# Single changes to a minibinder against a MarR family regulator

The target was a MarR family DNA-binding transcriptional regulator from Actinomycetes.

Target sequence: MAARPADALPARPRTPSLLYAVKQVELAVRAHLDELLRVSGTTVLQYTALTVLARRDGLTTAELARNSFVTPQAMGELVTALERRGLIERRPDPGNRRRLLISLTGAGAELLAGLDEPVRGLEERMVSAFTADERAAFADHLNRARAALAAEPAR

Starting binder sequence: MDEAVEALSRDPDVRRLIEPFVEEARKMLRRRGESGSEDNIRRAARELLENSRRAQIIFRYIASKLKDFGISDLEEAKRVFLRLVLRASQ

Backbone model:
């Protein structure tokens, strides 16, 4: 007795996927970060670029764009805005005079250092219901998921 | 490197970044009931570098400036950084 395709089916209700869950967390983080950064006059994209430069000094626009998840064209505009604010500087690459390398200025470092406390507050809020072991597992699982999908070199 | 420490101690951007770092180290020591001795400040600063994202941002900026003085080794950069911190704490 074959079951009728009542089985046939509206598409089976999707259990919210992990991909959707990740998206929802990112959107919530972005919304809170936007609010937090508004006082300093810094957009989320500007903040992201500055954090990349704080970890890796001396990047081309293309490298910064890749690590900040924007197109090279969009990054060019962002770099111009950040440079106008005195938060970054560009210097010729000693090994290739046709390339410009982007670095954080002292003002850029100061801005990021001053944002650390409120950003940590947002992070604490995000994981406030987690135990210490759960926080460690969360960080580990996020890193492993990122590595599995690497547009970047695996760690 | 006395040359790097002397030059960066006079750099206004470096001073603005180092002064709050020194105060955070002193605050840590006060909470623990420890004196502000040179050895205690050095120890607190090392602990901050391991555990504070703010401290790491400051250190990495200063380490990038130390390359202009021929200092690229991370451990050497840390030693010079700690000398800047200690000088500013006096």

All structures and outcomes were computed predictions, and nothing was measured in a laboratory.

## p.Leu17Ala

The first mutant shortened Leu17, which lay in binder helix 2 against target Ala109 and Glu110, to alanine. Predicted binding was far weaker, and the starting sequence remained the working design. The mutant could not be placed reliably on the target, suggesting that the leucine supplied packing that a methyl group could not.

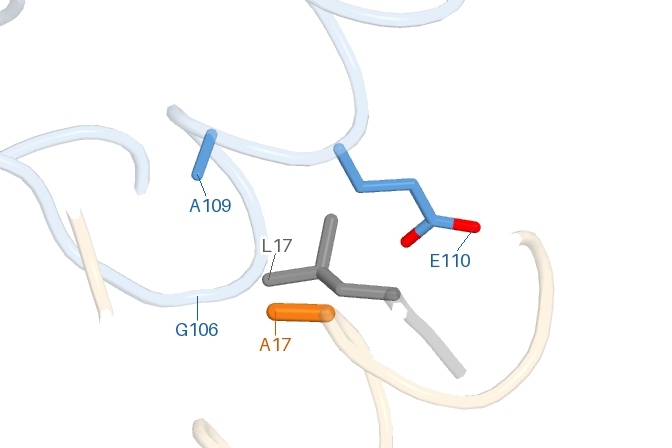
The p.Leu17Ala change beside target Gly106, Ala109 and Glu110, with the old side chain gray, the new one orange and target residues blue. Dashes in these pictures mark polar contacts in a single prediction; some don't hold up in repeat predictions, and the text doesn't count them.

## p.Arg60Lys

In binder helix 4, Arg60 rested against target Arg55 and was replaced by lysine. The mutant ranked lower and was set aside. Lysine only grazed target Ala54 and Arg55, although binder Ile58 gained contact with target Ala113. Since the charge was conserved, a poorer local fit was the likelier cause.

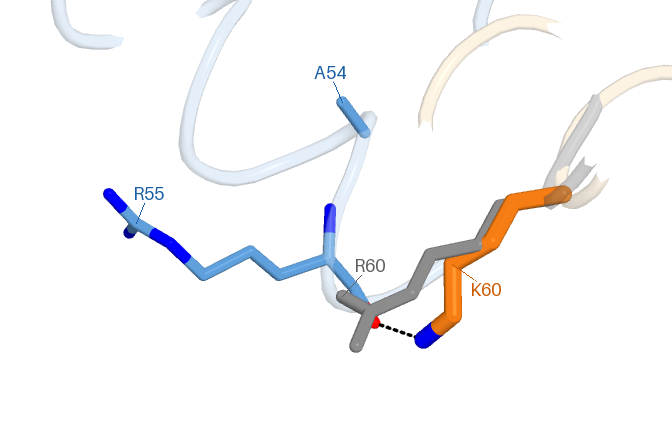
The p.Arg60Lys change with target Ala54 and Arg55.

## p.Arg54Leu

Leucine replaced Arg54, a binder helix 4 residue lying against target Ala113 and Asp116. Predicted affinity was lower, so arginine stayed. Leucine touched the same two residues, but may have lacked either arginine's attraction to the aspartate or a suitable shape. Binder Lys65 also ceased to sit near target Arg91.

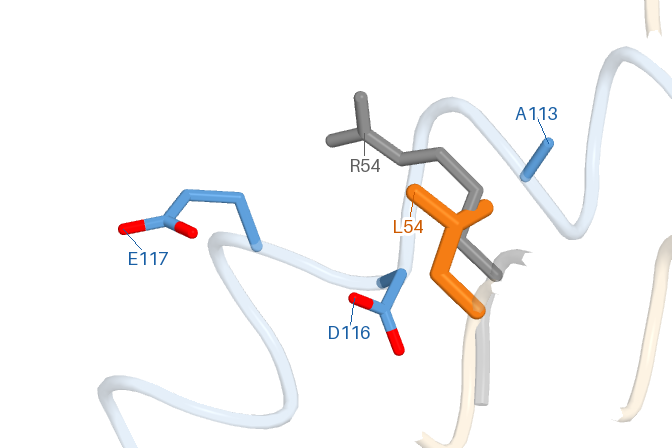
Target Ala113, Asp116 and Glu117 around p.Arg54Leu.

## p.Arg60Asn

Binder Arg60, in contact with target Arg55, was next changed to asparagine. The change was predicted to stabilize the complex and entered the working design. Asn60 formed a hydrogen bond to the backbone of target Ala54. A short, neutral amide probably suited this spot by offering a specific bond where two positive side chains had met.

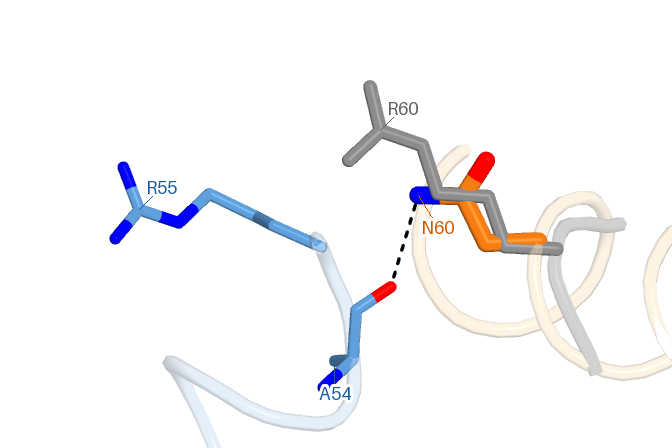
The p.Arg60Asn change beside target Ala54 and Arg55.

## p.Asn60Ala

The binder's new Asn60, bonded to the backbone of target Ala54, was trimmed to alanine. Predicted binding weakened, and asparagine was retained. Alanine lost the bond and only brushed that residue, which supported a role for the amide. A new hydrogen bond from binder Ser64 and a salt bridge from binder Lys67, both to target Asp57, apparently did not compensate.

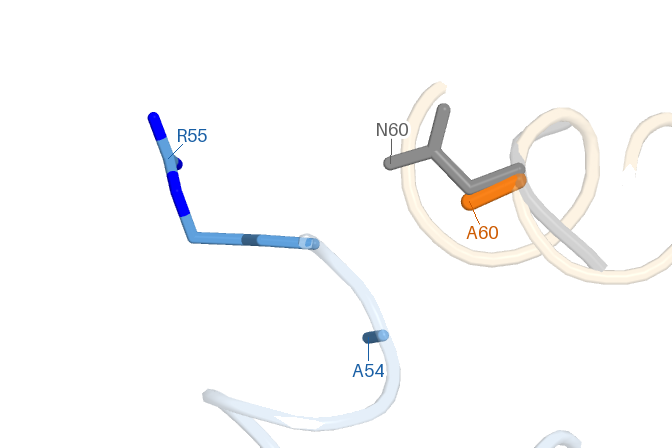
Target Ala54 and Arg55 near p.Asn60Ala.

## p.Ser64Asp

Further along binder helix 4, Ser64 touched target Asp57 and was exchanged for aspartate. This was predicted to be very harmful and was not kept. The new side chain still met target Asp57, so repulsion between neighbouring carboxylates was the probable cause.

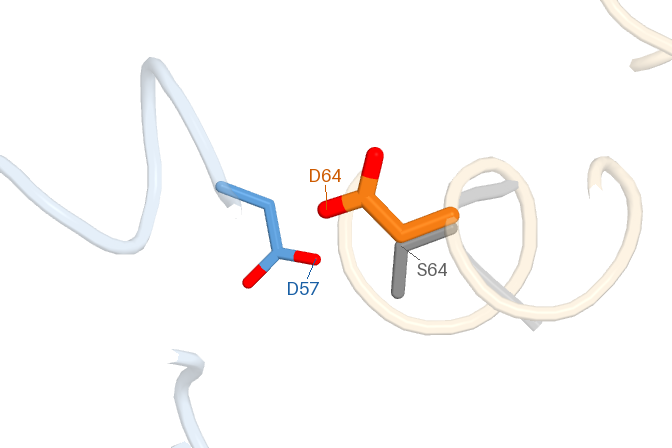
The p.Ser64Asp change opposite target Asp57.

## p.Arg54Glu

Glutamate reversed the charge of binder Arg54, which contacted target Ala113 and Asp116. The mutant ranked far below the working design and was dropped. No dependable arrangement of the complex emerged. An acid was plausibly repelled by this stretch of the target, which carried both Asp116 and Glu117.

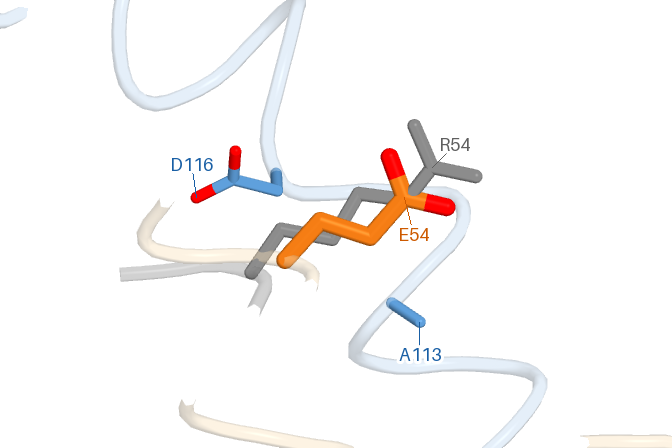
The p.Arg54Glu change with target Ala113 and Asp116.

## p.Ile58Glu

Ile58 of binder helix 4, in only glancing contact with target Ala113, became glutamate. Predicted affinity was much lower, and isoleucine stayed. The binding position became uncertain, which so slight a contact hardly explained. The charge may have been costly beside a nonpolar surface, or may have disturbed the binder's own packing.

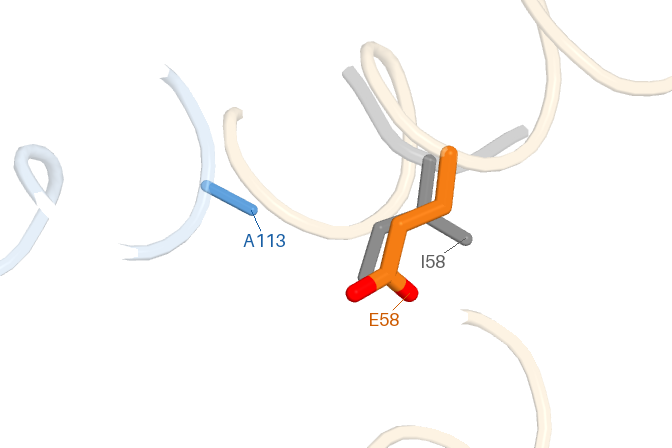
Target Ala113 beside p.Ile58Glu.

## p.Asp13His

Histidine was introduced in binder helix 2 in place of Asp13, which leaned on target Gly106. Predicted binding was stronger, and this mutant became the working design. His13 covered target Gly106, Ala107 and Glu110 and hydrogen bonded to the glutamate. The ring likely helped by combining broader packing with a polar bond, while removing a negative charge near an acidic residue.

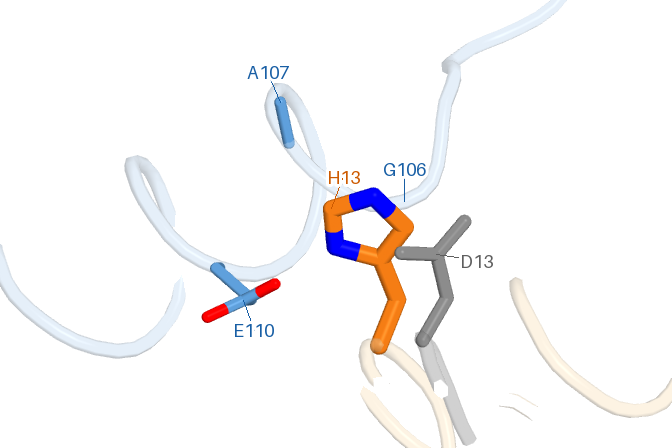
The p.Asp13His change with target Gly106, Ala107 and Glu110.

## p.Tyr61Asp

Tyr61 of binder helix 4 lay across target Thr105, Gly106 and Ala109 and hydrogen bonded to the glycine's backbone. Its replacement by aspartate was predicted to destabilize the complex greatly and was discarded. The mutant had no trustworthy placement. Presumably a short acid could neither cover these small residues nor reproduce the hydroxyl's bond.

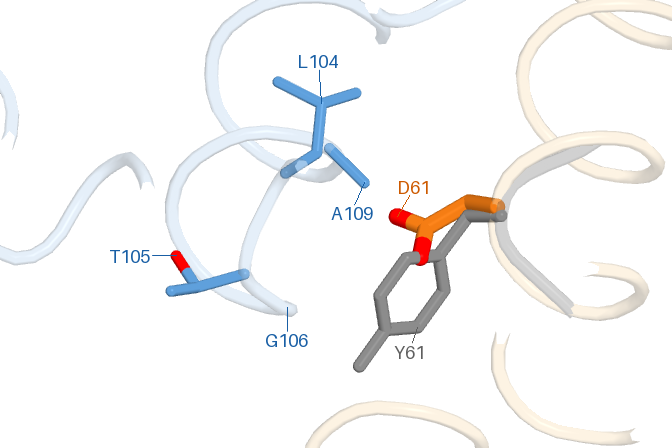
The p.Tyr61Asp mutant superimposed on the earlier design's pose, with target Leu104, Thr105, Gly106 and Ala109.

## p.His13Asn

Asparagine replaced binder His13, which touched target Gly106 and Ala107 and bonded to Glu110. Predicted affinity fell sharply, so histidine remained. Of those contacts, asparagine kept only the glycine, while binder Ile57 gained target Ala109. The smaller side chain seemed unable to span the patch and reach the glutamate.

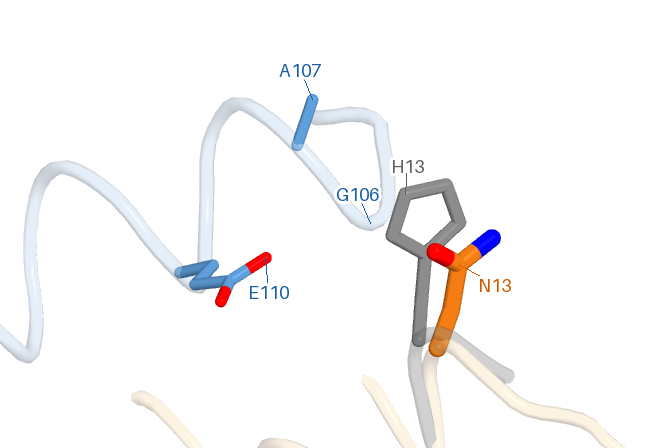
Target Gly106, Ala107 and Glu110 around p.His13Asn.

## p.Leu86Glu

Leu86, in binder helix 5, had no consistent contact with the target and was changed to glutamate. The change was predicted to be harmless but offered no gain, and was not adopted. Glutamate likewise stayed clear of the target, which probably explained the tolerance.

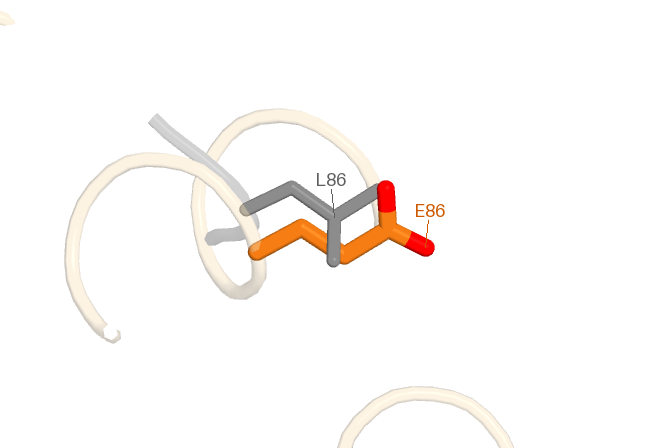
The p.Leu86Glu change, with no target residue near enough to draw.

## p.Pro20Met

Methionine took the place of Pro20, a binder helix 2 residue without lasting target contact. The mutant ranked higher and was carried forward. Met20 lightly touched target Glu110, Ala113 and Gly114. Its longer side chain may have extended the interface, and removing proline may have steadied the helix, but these effects could not be separated.

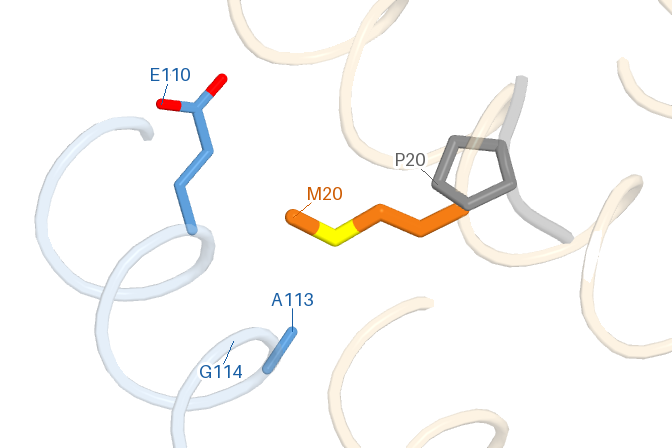
The p.Pro20Met change beside target Glu110, Ala113 and Gly114.

## p.Leu17Ala in the Met20 background

Binder Leu17, still against target Ala109 and Glu110, was again cut back to alanine. Predicted binding was far weaker, and the working design was unchanged. As before, the binder had no reliable placement, suggesting that the changes adopted since had not made leucine dispensable.

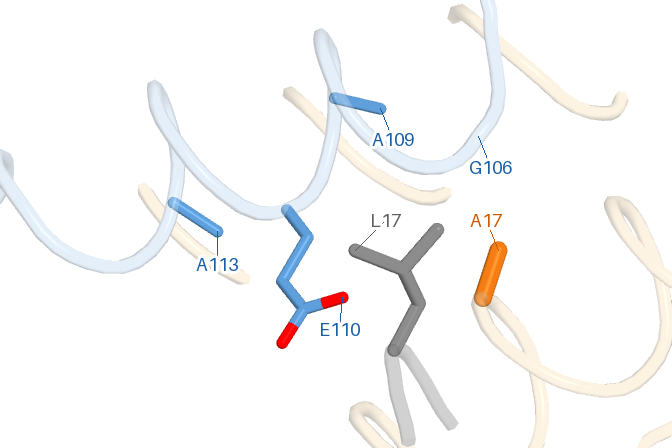
Target Gly106, Ala109, Glu110 and Ala113 around p.Leu17Ala.

## p.Leu17Phe

The same binder leucine, seated on target Ala109 and Glu110, was enlarged to phenylalanine. This mutant ranked much lower and was rejected. The ring kept both contacts, but packing was lost between binder His13 and target Ala107, and between binder Arg16 and target Glu110. Extra bulk probably displaced these neighbours; together with the alanine results, this pointed to a narrow size preference.

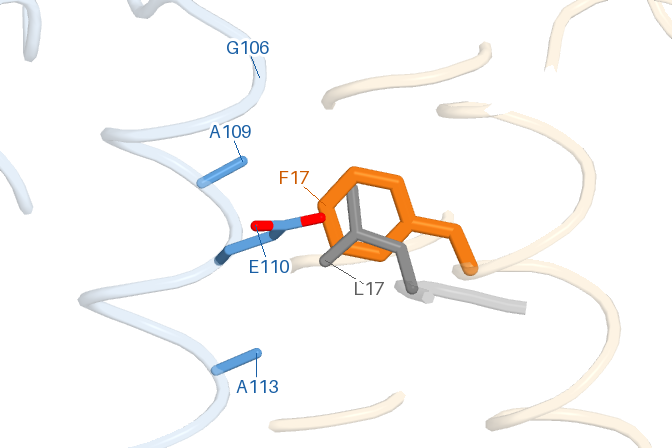
The p.Leu17Phe change with target Gly106, Ala109, Glu110 and Ala113.

## p.His13Gln

Binder His13, spanning target Gly106, Ala107 and Glu110, was changed to glutamine. Predicted affinity was lower, and histidine was kept. Glutamine hydrogen bonded to target Glu110 and the Gly106 backbone but missed Ala107, while binder Met20 and Ile57 settled against target Ala113 and Ala109, respectively. Reaching the glutamate may explain why it lost less than asparagine, with the ring's wider coverage still favoring histidine.

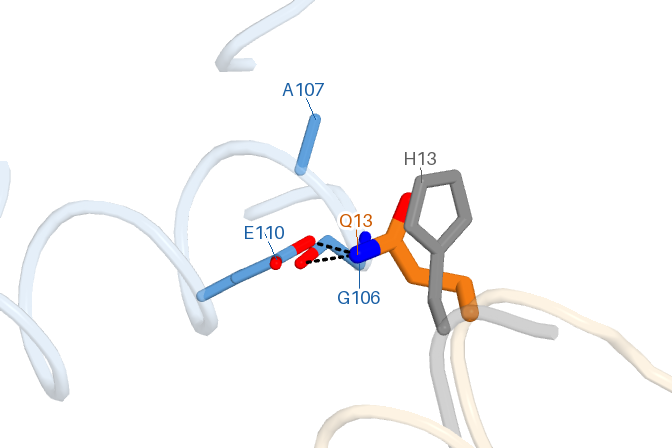
Target Gly106, Ala107 and Glu110 beside p.His13Gln.

## p.Asn51Ser

In binder helix 3, Asn51 made no persistent target contact and became serine. Predicted binding was about the same, and the change was not retained. Serine also found no partner, the likely reason it mattered little. Elsewhere, binder Met20 pressed against target Ala113, and binder Arg54 came near the similarly charged target Arg120.

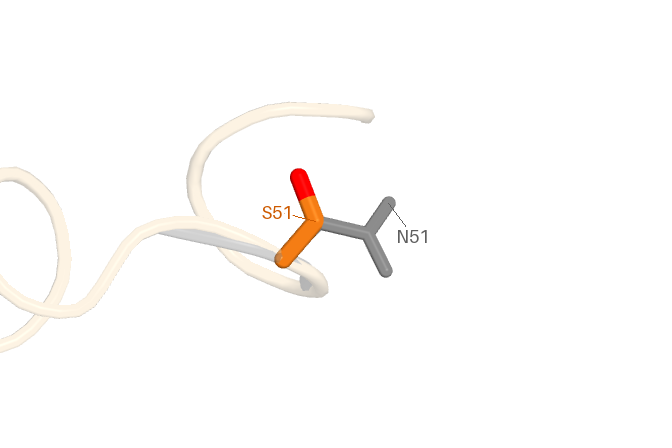
The p.Asn51Ser change, with no target residue within drawing range.

## p.Arg54Val

Valine replaced binder Arg54, which by then hydrogen bonded to the backbone of target Ala113 besides touching Ala113 and Asp116. The mutant ranked about level with the working design, which kept arginine. Valine preserved the packing without the bond, and binder Met20 closed on target Ala113. Positive charge thus seemed dispensable here. The contacts did not clearly explain why leucine had fared worse, though it was tested in an earlier background.

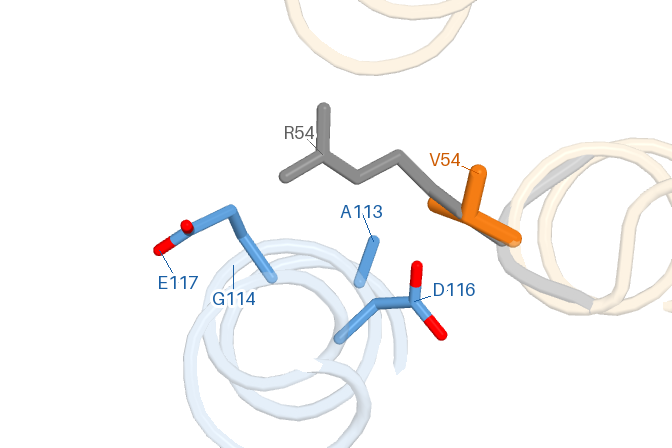
The p.Arg54Val change with target Ala113, Gly114, Asp116 and Glu117.

## p.Asp13His + p.Pro20Met + p.Arg60Asn

The best design combined these three changes, and its predicted affinity was far higher than that of the starting binder.

Final sequence: MDEAVEALSRDPHVRRLIEMFVEEARKMLRRRGESGSEDNIRRAARELLENSRRAQIIFNYIASKLKDFGISDLEEAKRVFLRLVLRASQ

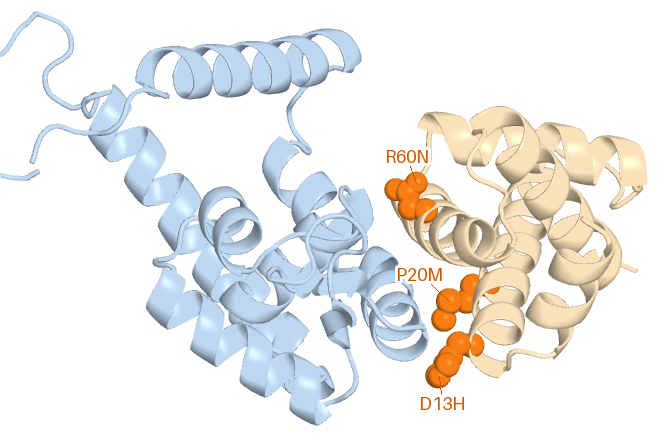
The whole final complex, with the target pale blue, the binder pale orange and the side chains of p.Asp13His + p.Pro20Met + p.Arg60Asn as orange spheres.

The predictions favored a binder whose helices 2 and 4 covered the small residues of the target helix beginning at Gly106. On the binder, this called for a medium-sized hydrophobic residue at 17 and tyrosine at 61, offering a broad ring and a bond to the target backbone. Histidine was preferred at 13, where it engaged target Glu110 alongside a salt bridge from binder Arg16. Asparagine at binder position 60 bonded to the backbone of target Ala54, and methionine outranked proline at 20. Binder position 54 accepted arginine or valine, whereas leucine ranked lower. Binder Ile57, never varied, lay against target Ala54 and Leu112, and the small, neutral binder Ser64 sat against target Asp57.

The predictions disfavored acids at binder positions 54, 58, 61 and 64, shrinking or enlarging Leu17, amides in place of His13, and lysine or alanine at 60. Overall, they favored closely sized packing and well-placed hydrogen bonds, with no added negative charge facing the target's acidic residues.